Side-chain replacements in a minibinder against an HPF/RaiA family protein

The only tryptophan of the target, an HPF/RaiA family ribosome-associated protein from Myxococcia, lay on a β-strand in the binding site, among aliphatic side chains and several arginines. A 75-residue minibinder covered this surface with two helices and paired a short strand with the edge of the target's sheet. All complexes were modeled, and all binding outcomes were predictions from those models rather than measurements.

Target sequence: MNLDTRTIGFALTEALEQRVGDHVEMALAPVAGSVTRVQVWLSDVNGDRGGIDKRCRVVATLGHHRSAVAEATTDDLYTAIDEATRKVGRAAQRLSTRRLAHERKDAQRPGALVRP

Starting binder sequence: QSPEEELQELLDRAADRAQARAEAEPGSPEVTREAWDRFDEVFDEVFGEGGDEYVVERSAEELARIVRRALRELA

In silico complex, binder last:
């Protein structure tokens, strides 16, 4: 699993990089065999207003043409990382389940009554 | 180079553009927010507006084509 982490507007620290790596690995463990690449973008637009302005966006690529996408925007960047990685793990699992359901639906089509 | 690597590089370019804009006026919350908004526009063009948790069933090749167009048009 290839992991790339970027920041915009601030420097990526070892602590943030470690947090992202640990949480990505944990969240995607159930589908790790299918995940080829994970890309993470961290933003800290502005803390001087004190609002919800820390964002983490995650894209996990599963195979050749399927991606799970998640984001979280909170008042704490570490919290945003935790939430976005958890969300992308759920989306990736739904993608695996949706693939199975899609294949099952195709087999159920009336025109597919033929069997070898 | 794989389509997944190309997509990553193109998204990195979008992030680089945003970083360069933020650095043009360091300490300006308005410029930093605007820089992020431009990255978000590219991201949303590519992956769509699925909310905060969704899936995309498109090839990396198709997504890369979309990013290349967006980078040209949003420059």
């Amino acid at each position: 699993m290839n992991l790339d982490t970027r920041t915009i507007g601030f420097a990526l620290t070892e602590a943030l990089e470690q947090r992202v790596g640990d949480h990505v690995e944990m969240a995607l463990a159930p589908v790790a065999g299918s995940v080829t690449r994970v890309q993470v973008w961290l933003s800290d637009v502005n803390g001087d207003r004190g609002g919800i302005d820390k964002r983490c966006r995650v894209v996990a690529t599963l195979g050749h043409h399927r991606s799970a996408v998640a984001e979280a925007t909170t008042d704490d960047l570490y919290t945003a990382i935790d939430e976005a990685t958890r969300k992308v793990g759920r989306a990736a699992q739904r993608l695996s389940t949706r693939r199975l359901a899609h294949e099952r639906k195709d087999a159920q089509r009336p025109g597919a009554l033929v069997r070898p | 180079q794989s389509p997944e690597e190309e997509l990553q590089e193109l998204l990195d370019r979008a992030a680089d553009r945003a970083q360069a804009r933020a650095e043009a006026e360091p300490g300006s919350p308005e410029v930093t927010r605007e820089a992020w908004d431009r990255f978000d526009e590219v991201f949303d063009e590519v992956f769509g507006e699925g909310g905060d948790e969704y899936v995309v069933e498109r090839s990396a090749e198709e997504l890369a084509r979309i990013v290349r167009r967006a980078l040209r048009e949003l420059a």

Each candidate carried one or two replacements in the binder and was compared with the parent sequence, meaning the best design up to that point.

T32W was predicted to reduce affinity for the target. In the binder's second helix, T32 had rested against target V45, and the tryptophan kept that contact while reaching target G9 and D44. Wider contact thus brought no benefit, possibly because the indole was too bulky to fit well beside the target's loops. The replacement was discarded.

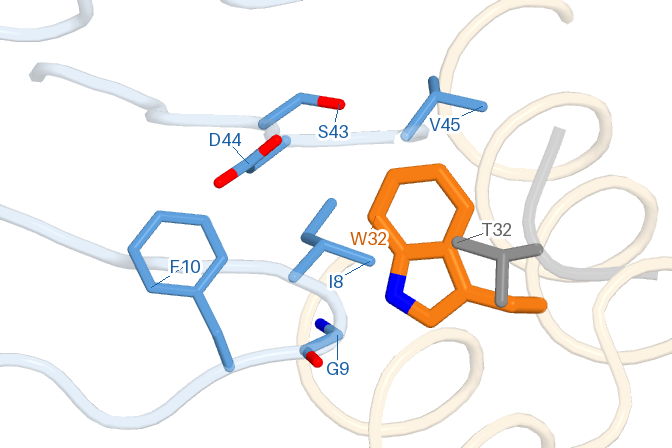
T32W near target G9, D44 and V45, with the old side chain in gray, the new one in orange and target residues in blue. Only one of the repeated predictions is pictured each time, with dashes for its possible hydrogen bonds; some don't hold up in repeat predictions, and the text doesn't count them.

E5K with Q8S, both in the first helix, seemed to leave predicted affinity where it was. Binder E5 had only grazed target R37, and the lysine found no stable partner. Binder Q8 had hydrogen-bonded to target D4 and R37, whereas serine lay against R37 and bonded to target Q39. The long glutamine appeared dispensable, but the parent sequence was retained.

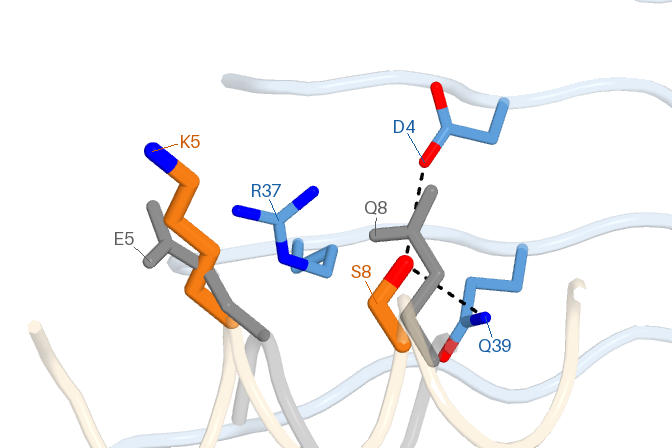
Q8S and E5K with target D4, R37 and Q39.

D52V with E53I was expected to weaken binding. At the start of the binder's strand, D52 had formed a backbone hydrogen bond with target E71 and a salt bridge with K87, while E53 had paired with target R90 and R94. The hydrophobic replacements lost all of these, keeping little beyond isoleucine against K87. Binder R58 also lost its backbone bond to target H65, suggesting that the strand had loosened at both ends. Neither replacement was kept.

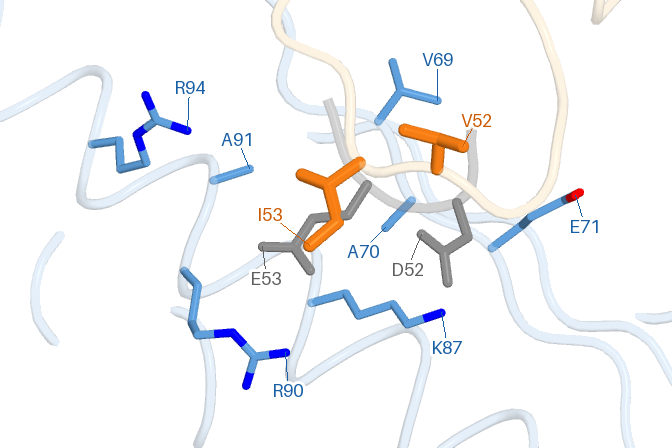
E53I and D52V with target V69, E71, K87, R90 and R94.

The W36Y variant was predicted to be about as able to bind as its parent. In the second helix, W36 had covered target I8 and S43. Tyrosine did the same, extended to target D44 and V45, and hydrogen-bonded to the backbone of I8 and D44, although binder T32 lost contact with V45. Either aromatic ring seemed adequate here, and tryptophan stayed.

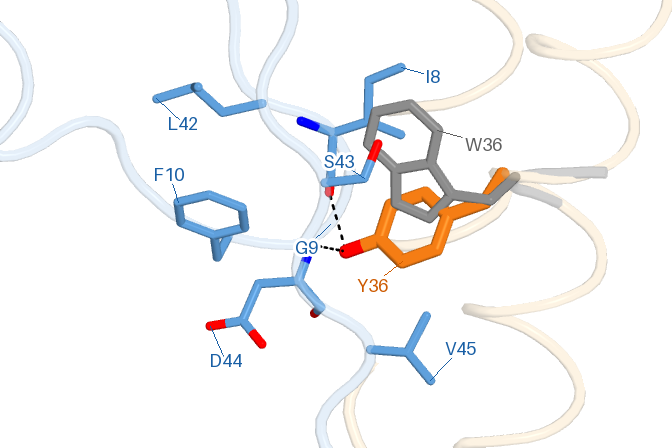
W36Y with target I8, S43, D44 and V45.

F43V with Y54R was marked by the modeling as probably a worse binder. Binder F43 had spanned target W41, R57, V59 and V69, of which the smaller valine reached only R57. Arginine at binder position 54 preserved the backbone pairing with target V69 but not the tyrosine's side-chain contact. The first helix also lost interactions with target R6 and I8. Poorer coverage of the hydrophobic patch was the likely cause, though neither replacement could be blamed alone, and both were dropped.

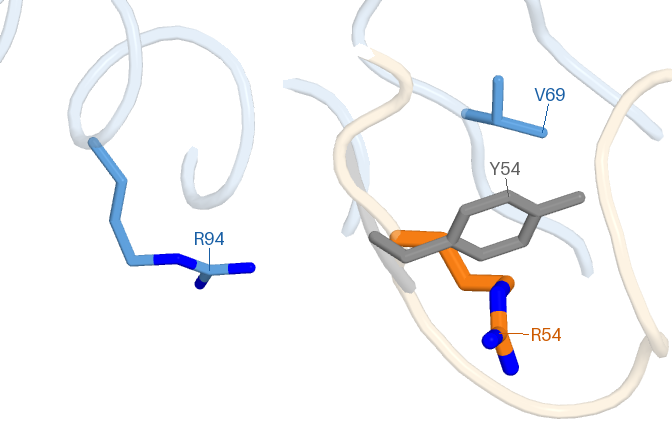
Y54R with target V69 and R94.

Put simply, G51D with D52S made the modeled binder stick about as tightly as before. In the loop preceding the binder's strand, G51 had brushed target E71, and the new aspartate had no lasting contact. Serine at position 52 retained the backbone bond to E71 and exchanged the salt bridge with target K87 for a hydrogen bond. Unlike valine, a small polar residue appeared able to fill this role. The parent sequence was unchanged.

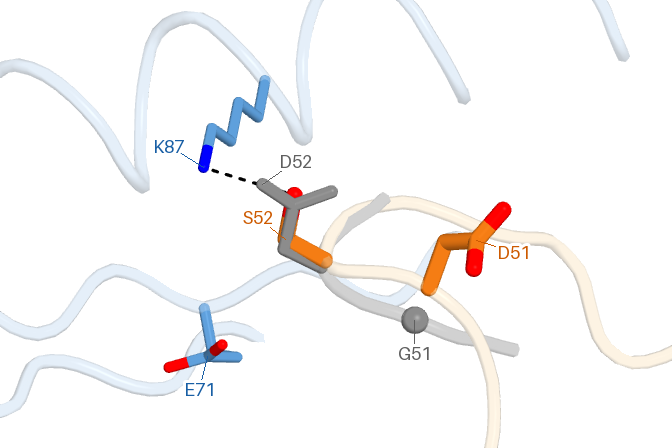
D52S and G51D with target E71 and K87.

F47Y with E53Q was predicted to preserve affinity. Tyrosine, at the end of the binder's second helix, covered target V59 and V69 as phenylalanine had. Glutamine gave up the salt bridges to target R90 and R94 and settled against A70 and K87. Those bridges therefore seemed inessential, at least in this combination. The candidate was not adopted.

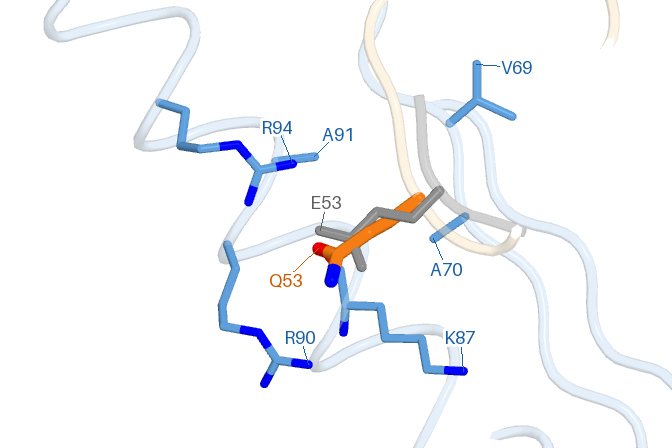
E53Q with target A70, K87, R90 and R94.

P29W with F47N appeared to leave predicted affinity lower. Early in the second helix, P29 had been in marginal contact with target V45 and N46, and tryptophan leaned on target G47 instead. Asparagine scarcely reached target V59 and V69, which binder F47 had covered. Losing the ring over these valines was a plausible cause, although the tryptophan may have contributed. Both replacements were rejected.

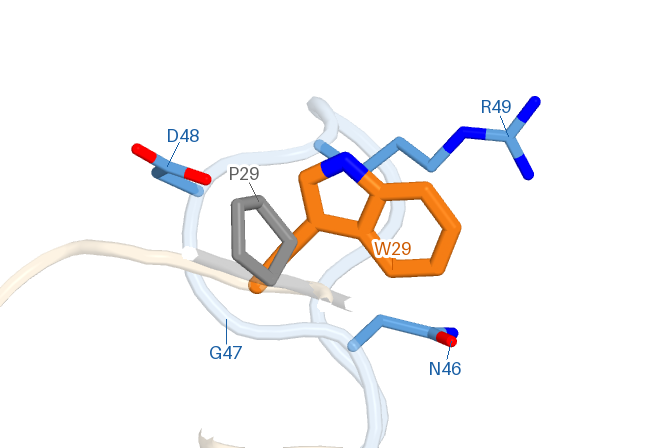
P29W with target N46, G47, D48 and R49.

D12N with A15S was expected to improve binding greatly. In the first helix, D12 had formed a salt bridge with target R6 but also sat close to the like-charged target D4. Asparagine hydrogen-bonded to D4 and still lay against R6. Serine at position 15 traded alanine's contact with target I8 for a hydrogen bond to W41, and binder Q19 gained a bond to the backbone of target F10. Relief of charge repulsion and the new hydrogen bonds could each have helped, and their shares were not separable. This candidate became the parent sequence.

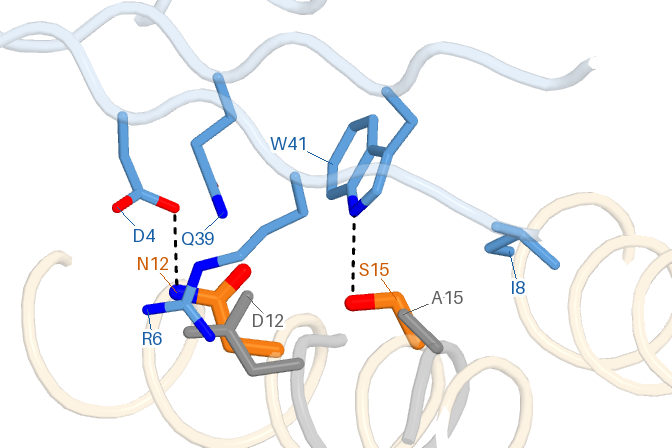
D12N and A15S with target D4, R6, I8 and W41.

The Q8A and N12S variant was predicted to bind about as well as this new parent. Alanine lost the glutamine's hydrogen bond to target R37 but sat against that residue, with a backbone-mediated bond to target Q39. Serine at position 12 bonded to both target D4 and R6, so it too appeared to suit these opposite charges. A salt bridge between binder E57 and target R98 disappeared. The pair was not carried forward.

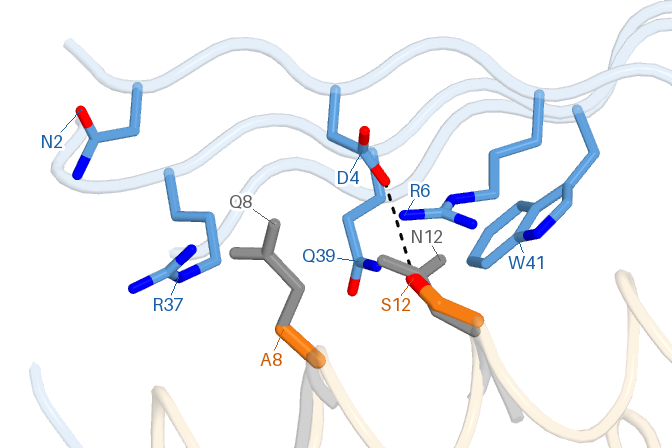
N12S and Q8A with target D4, R6, R37 and Q39.

R33S with F47L, both in the second helix, was judged from the models to be probably a much worse binder. Serine nearly lost the contact that R33 had made with target V45, and leucine reached target V69 but no longer V59. Together with the earlier tyrosine and asparagine variants, this suggested that position 47 needed an aromatic ring rather than hydrophobicity alone, although R33S could have carried part of the penalty. Neither was retained.

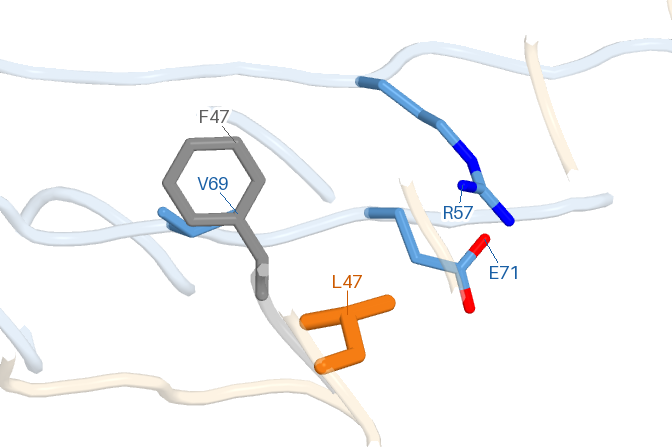
F47L with target R57, V69 and E71, with the old binder superimposed on the new pose.

In plain terms, Q8A with D40S made the modeled binder stick more tightly. Alanine behaved as before at target R37 and Q39, and binder E57 again lost its bridge to target R98. In the second helix, D40 had formed salt bridges with target R55 and R57, whereas serine only skimmed R57. Neighboring binder W36, however, gained contact with target W41 and R57. Closer seating of this ring may have outweighed the lost charge pairs, but D40S was not tested alone. Both replacements entered the parent sequence.

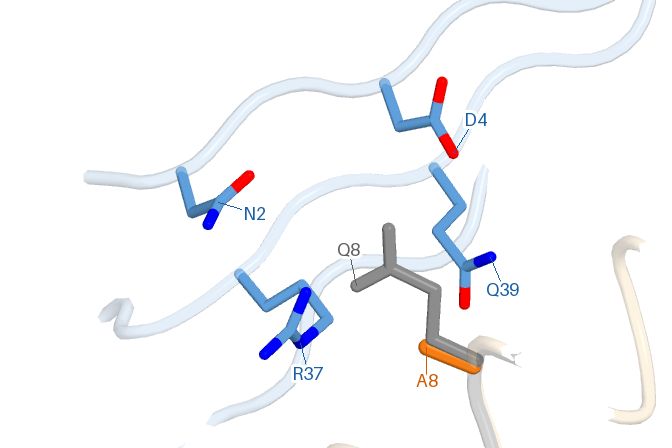
Q8A with target N2, D4, R37 and Q39.

T32V was predicted to leave affinity essentially intact. Valine, similar in size to threonine, stayed against target V45 and also touched G9. Elsewhere, binder W36 reached target L42, and binder D44 lost its salt bridge to target R57. Set beside T32W, this suggested that compactness mattered more here than the hydroxyl group. Threonine was kept.

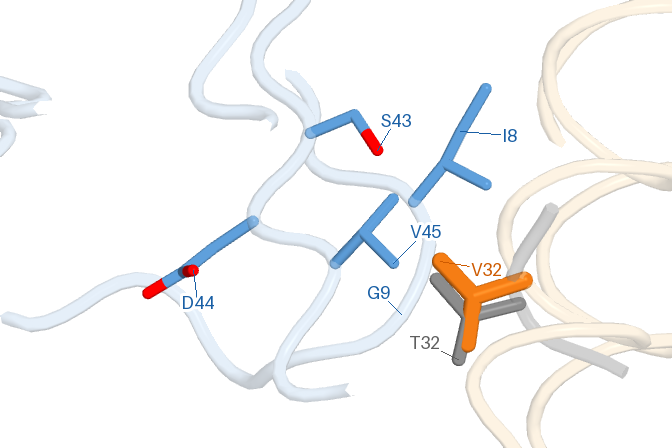
T32V with target I8, G9 and V45.

N12D with S40D, which restored two starting residues, seemed to lower predicted affinity. Salt bridges to target R6, R55 and R57 returned, but binder D12 again lay near target D4, and binder W36 lost contact with R57. This supported a preference for a neutral side chain at one or both positions, without showing which mattered more. The reversions were discarded.

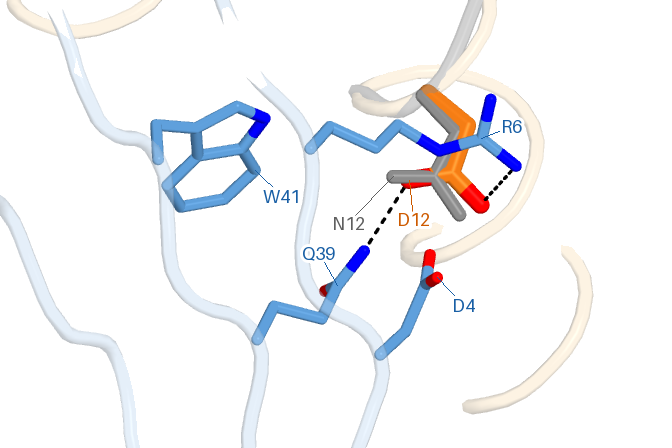
N12D with target D4, R6, Q39 and W41.

L11R was expected to leave binding much as it was. In the first helix, L11 had rested on target W41, and arginine preserved that contact while hydrogen-bonding to target Q39. Binder D37 gained a salt bridge to target R55 and binder W36 reached L42, but binder F43, D44 and F47 lost contact with target V69, R57 and V59, respectively. Gains and losses may have canceled, and leucine remained.

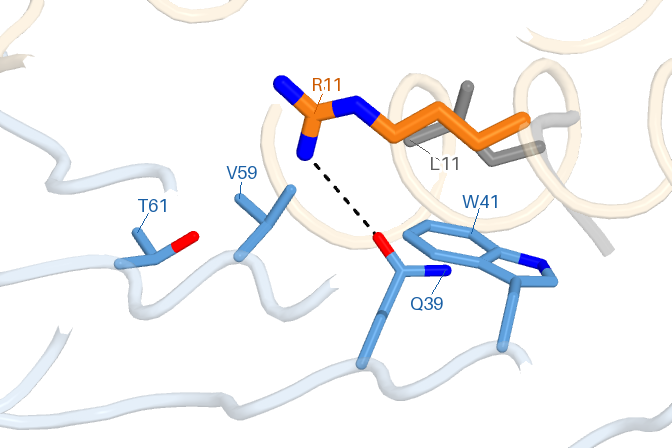
L11R with target Q39, W41, V59 and T61.

The Q19R and S59T variant was predicted to be as able to bind as the parent sequence. Arginine lost the glutamine's contact with target I8 and its bonds to the backbone of G9 and F10, and it approached the like-charged target R6. Threonine, in the loop after the binder's strand, lay more firmly against target H65 than serine had. Whether this offset the losses was unclear, and the candidate was set aside.

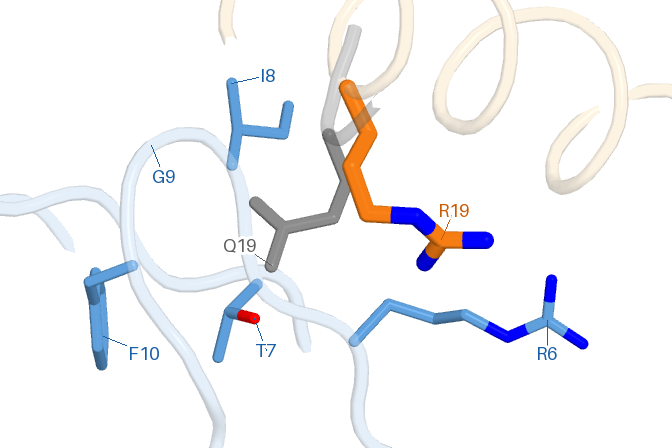
Q19R with target R6, I8, G9 and F10.

V67A was assessed from the models as probably a better binder. Neither valine nor alanine at this position in the third helix made stable contact with the target, although binder E57 regained its salt bridge to target R98. Alanine's greater helix propensity or a shift in internal packing may have acted indirectly, but the contacts did not establish a cause. The replacement was kept.

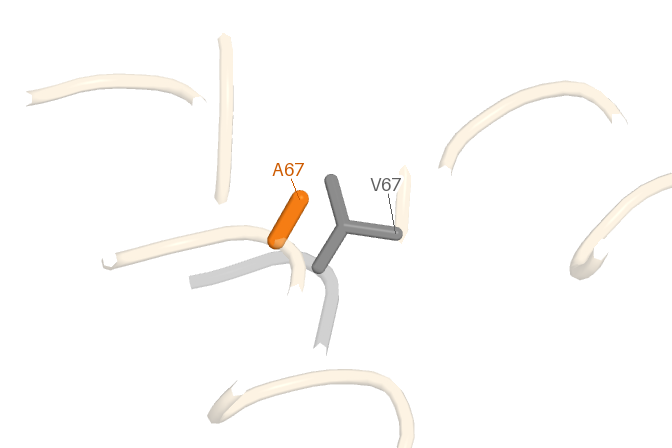
V67A, with no target residue near enough to be drawn.

The best design overall carried Q8A, D12N, A15S, D40S and V67A. It was predicted to bind far better than the starting design, and its interface was modeled with confidence.

Final binder sequence: QSPEEELAELLNRASDRAQARAEAEPGSPEVTREAWDRFSEVFDEVFGEGGDEYVVERSAEELARIARRALRELA

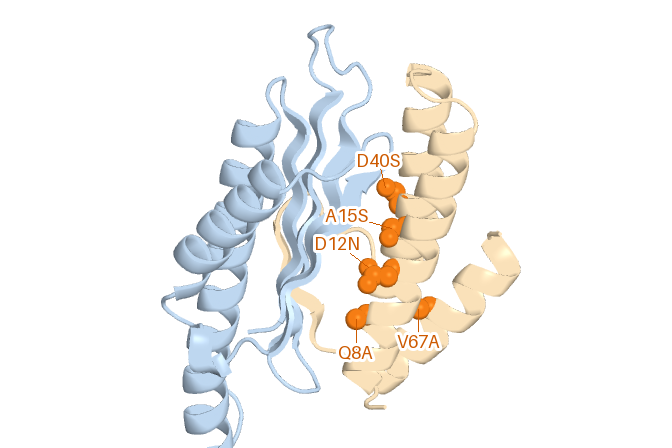
The final complex, with the target in pale blue, the binder in pale orange and side chains that differ from the start as orange spheres.

Overall, the predictions favored an aromatic center over target I8, W41, V59 and V69, supplied by binder W36, F39, F43 and F47, with Y54 alongside. Tyrosine was tolerated at positions 36 and 47, whereas candidates with a smaller, nonaromatic residue at 43 or 47 fared worse. The favored designs also paired the backbone of binder residues 52 to 58 with target E71, V69, S67 and H65, and kept polar, though not necessarily charged, side chains at 52 and 53.

Around this center, the predictions favored a neutral hydrogen-bonding residue at binder position 12 between target D4 and R6, serine at 15 beside target W41, small residues at 8 and 40, a compact one at 32, and alanine at 67 away from the interface. They argued against tryptophan at 32, hydrophobic residues at 52 and 53 together, and aspartates at 12 and 40 together, even though those aspartates formed salt bridges with the target's arginines.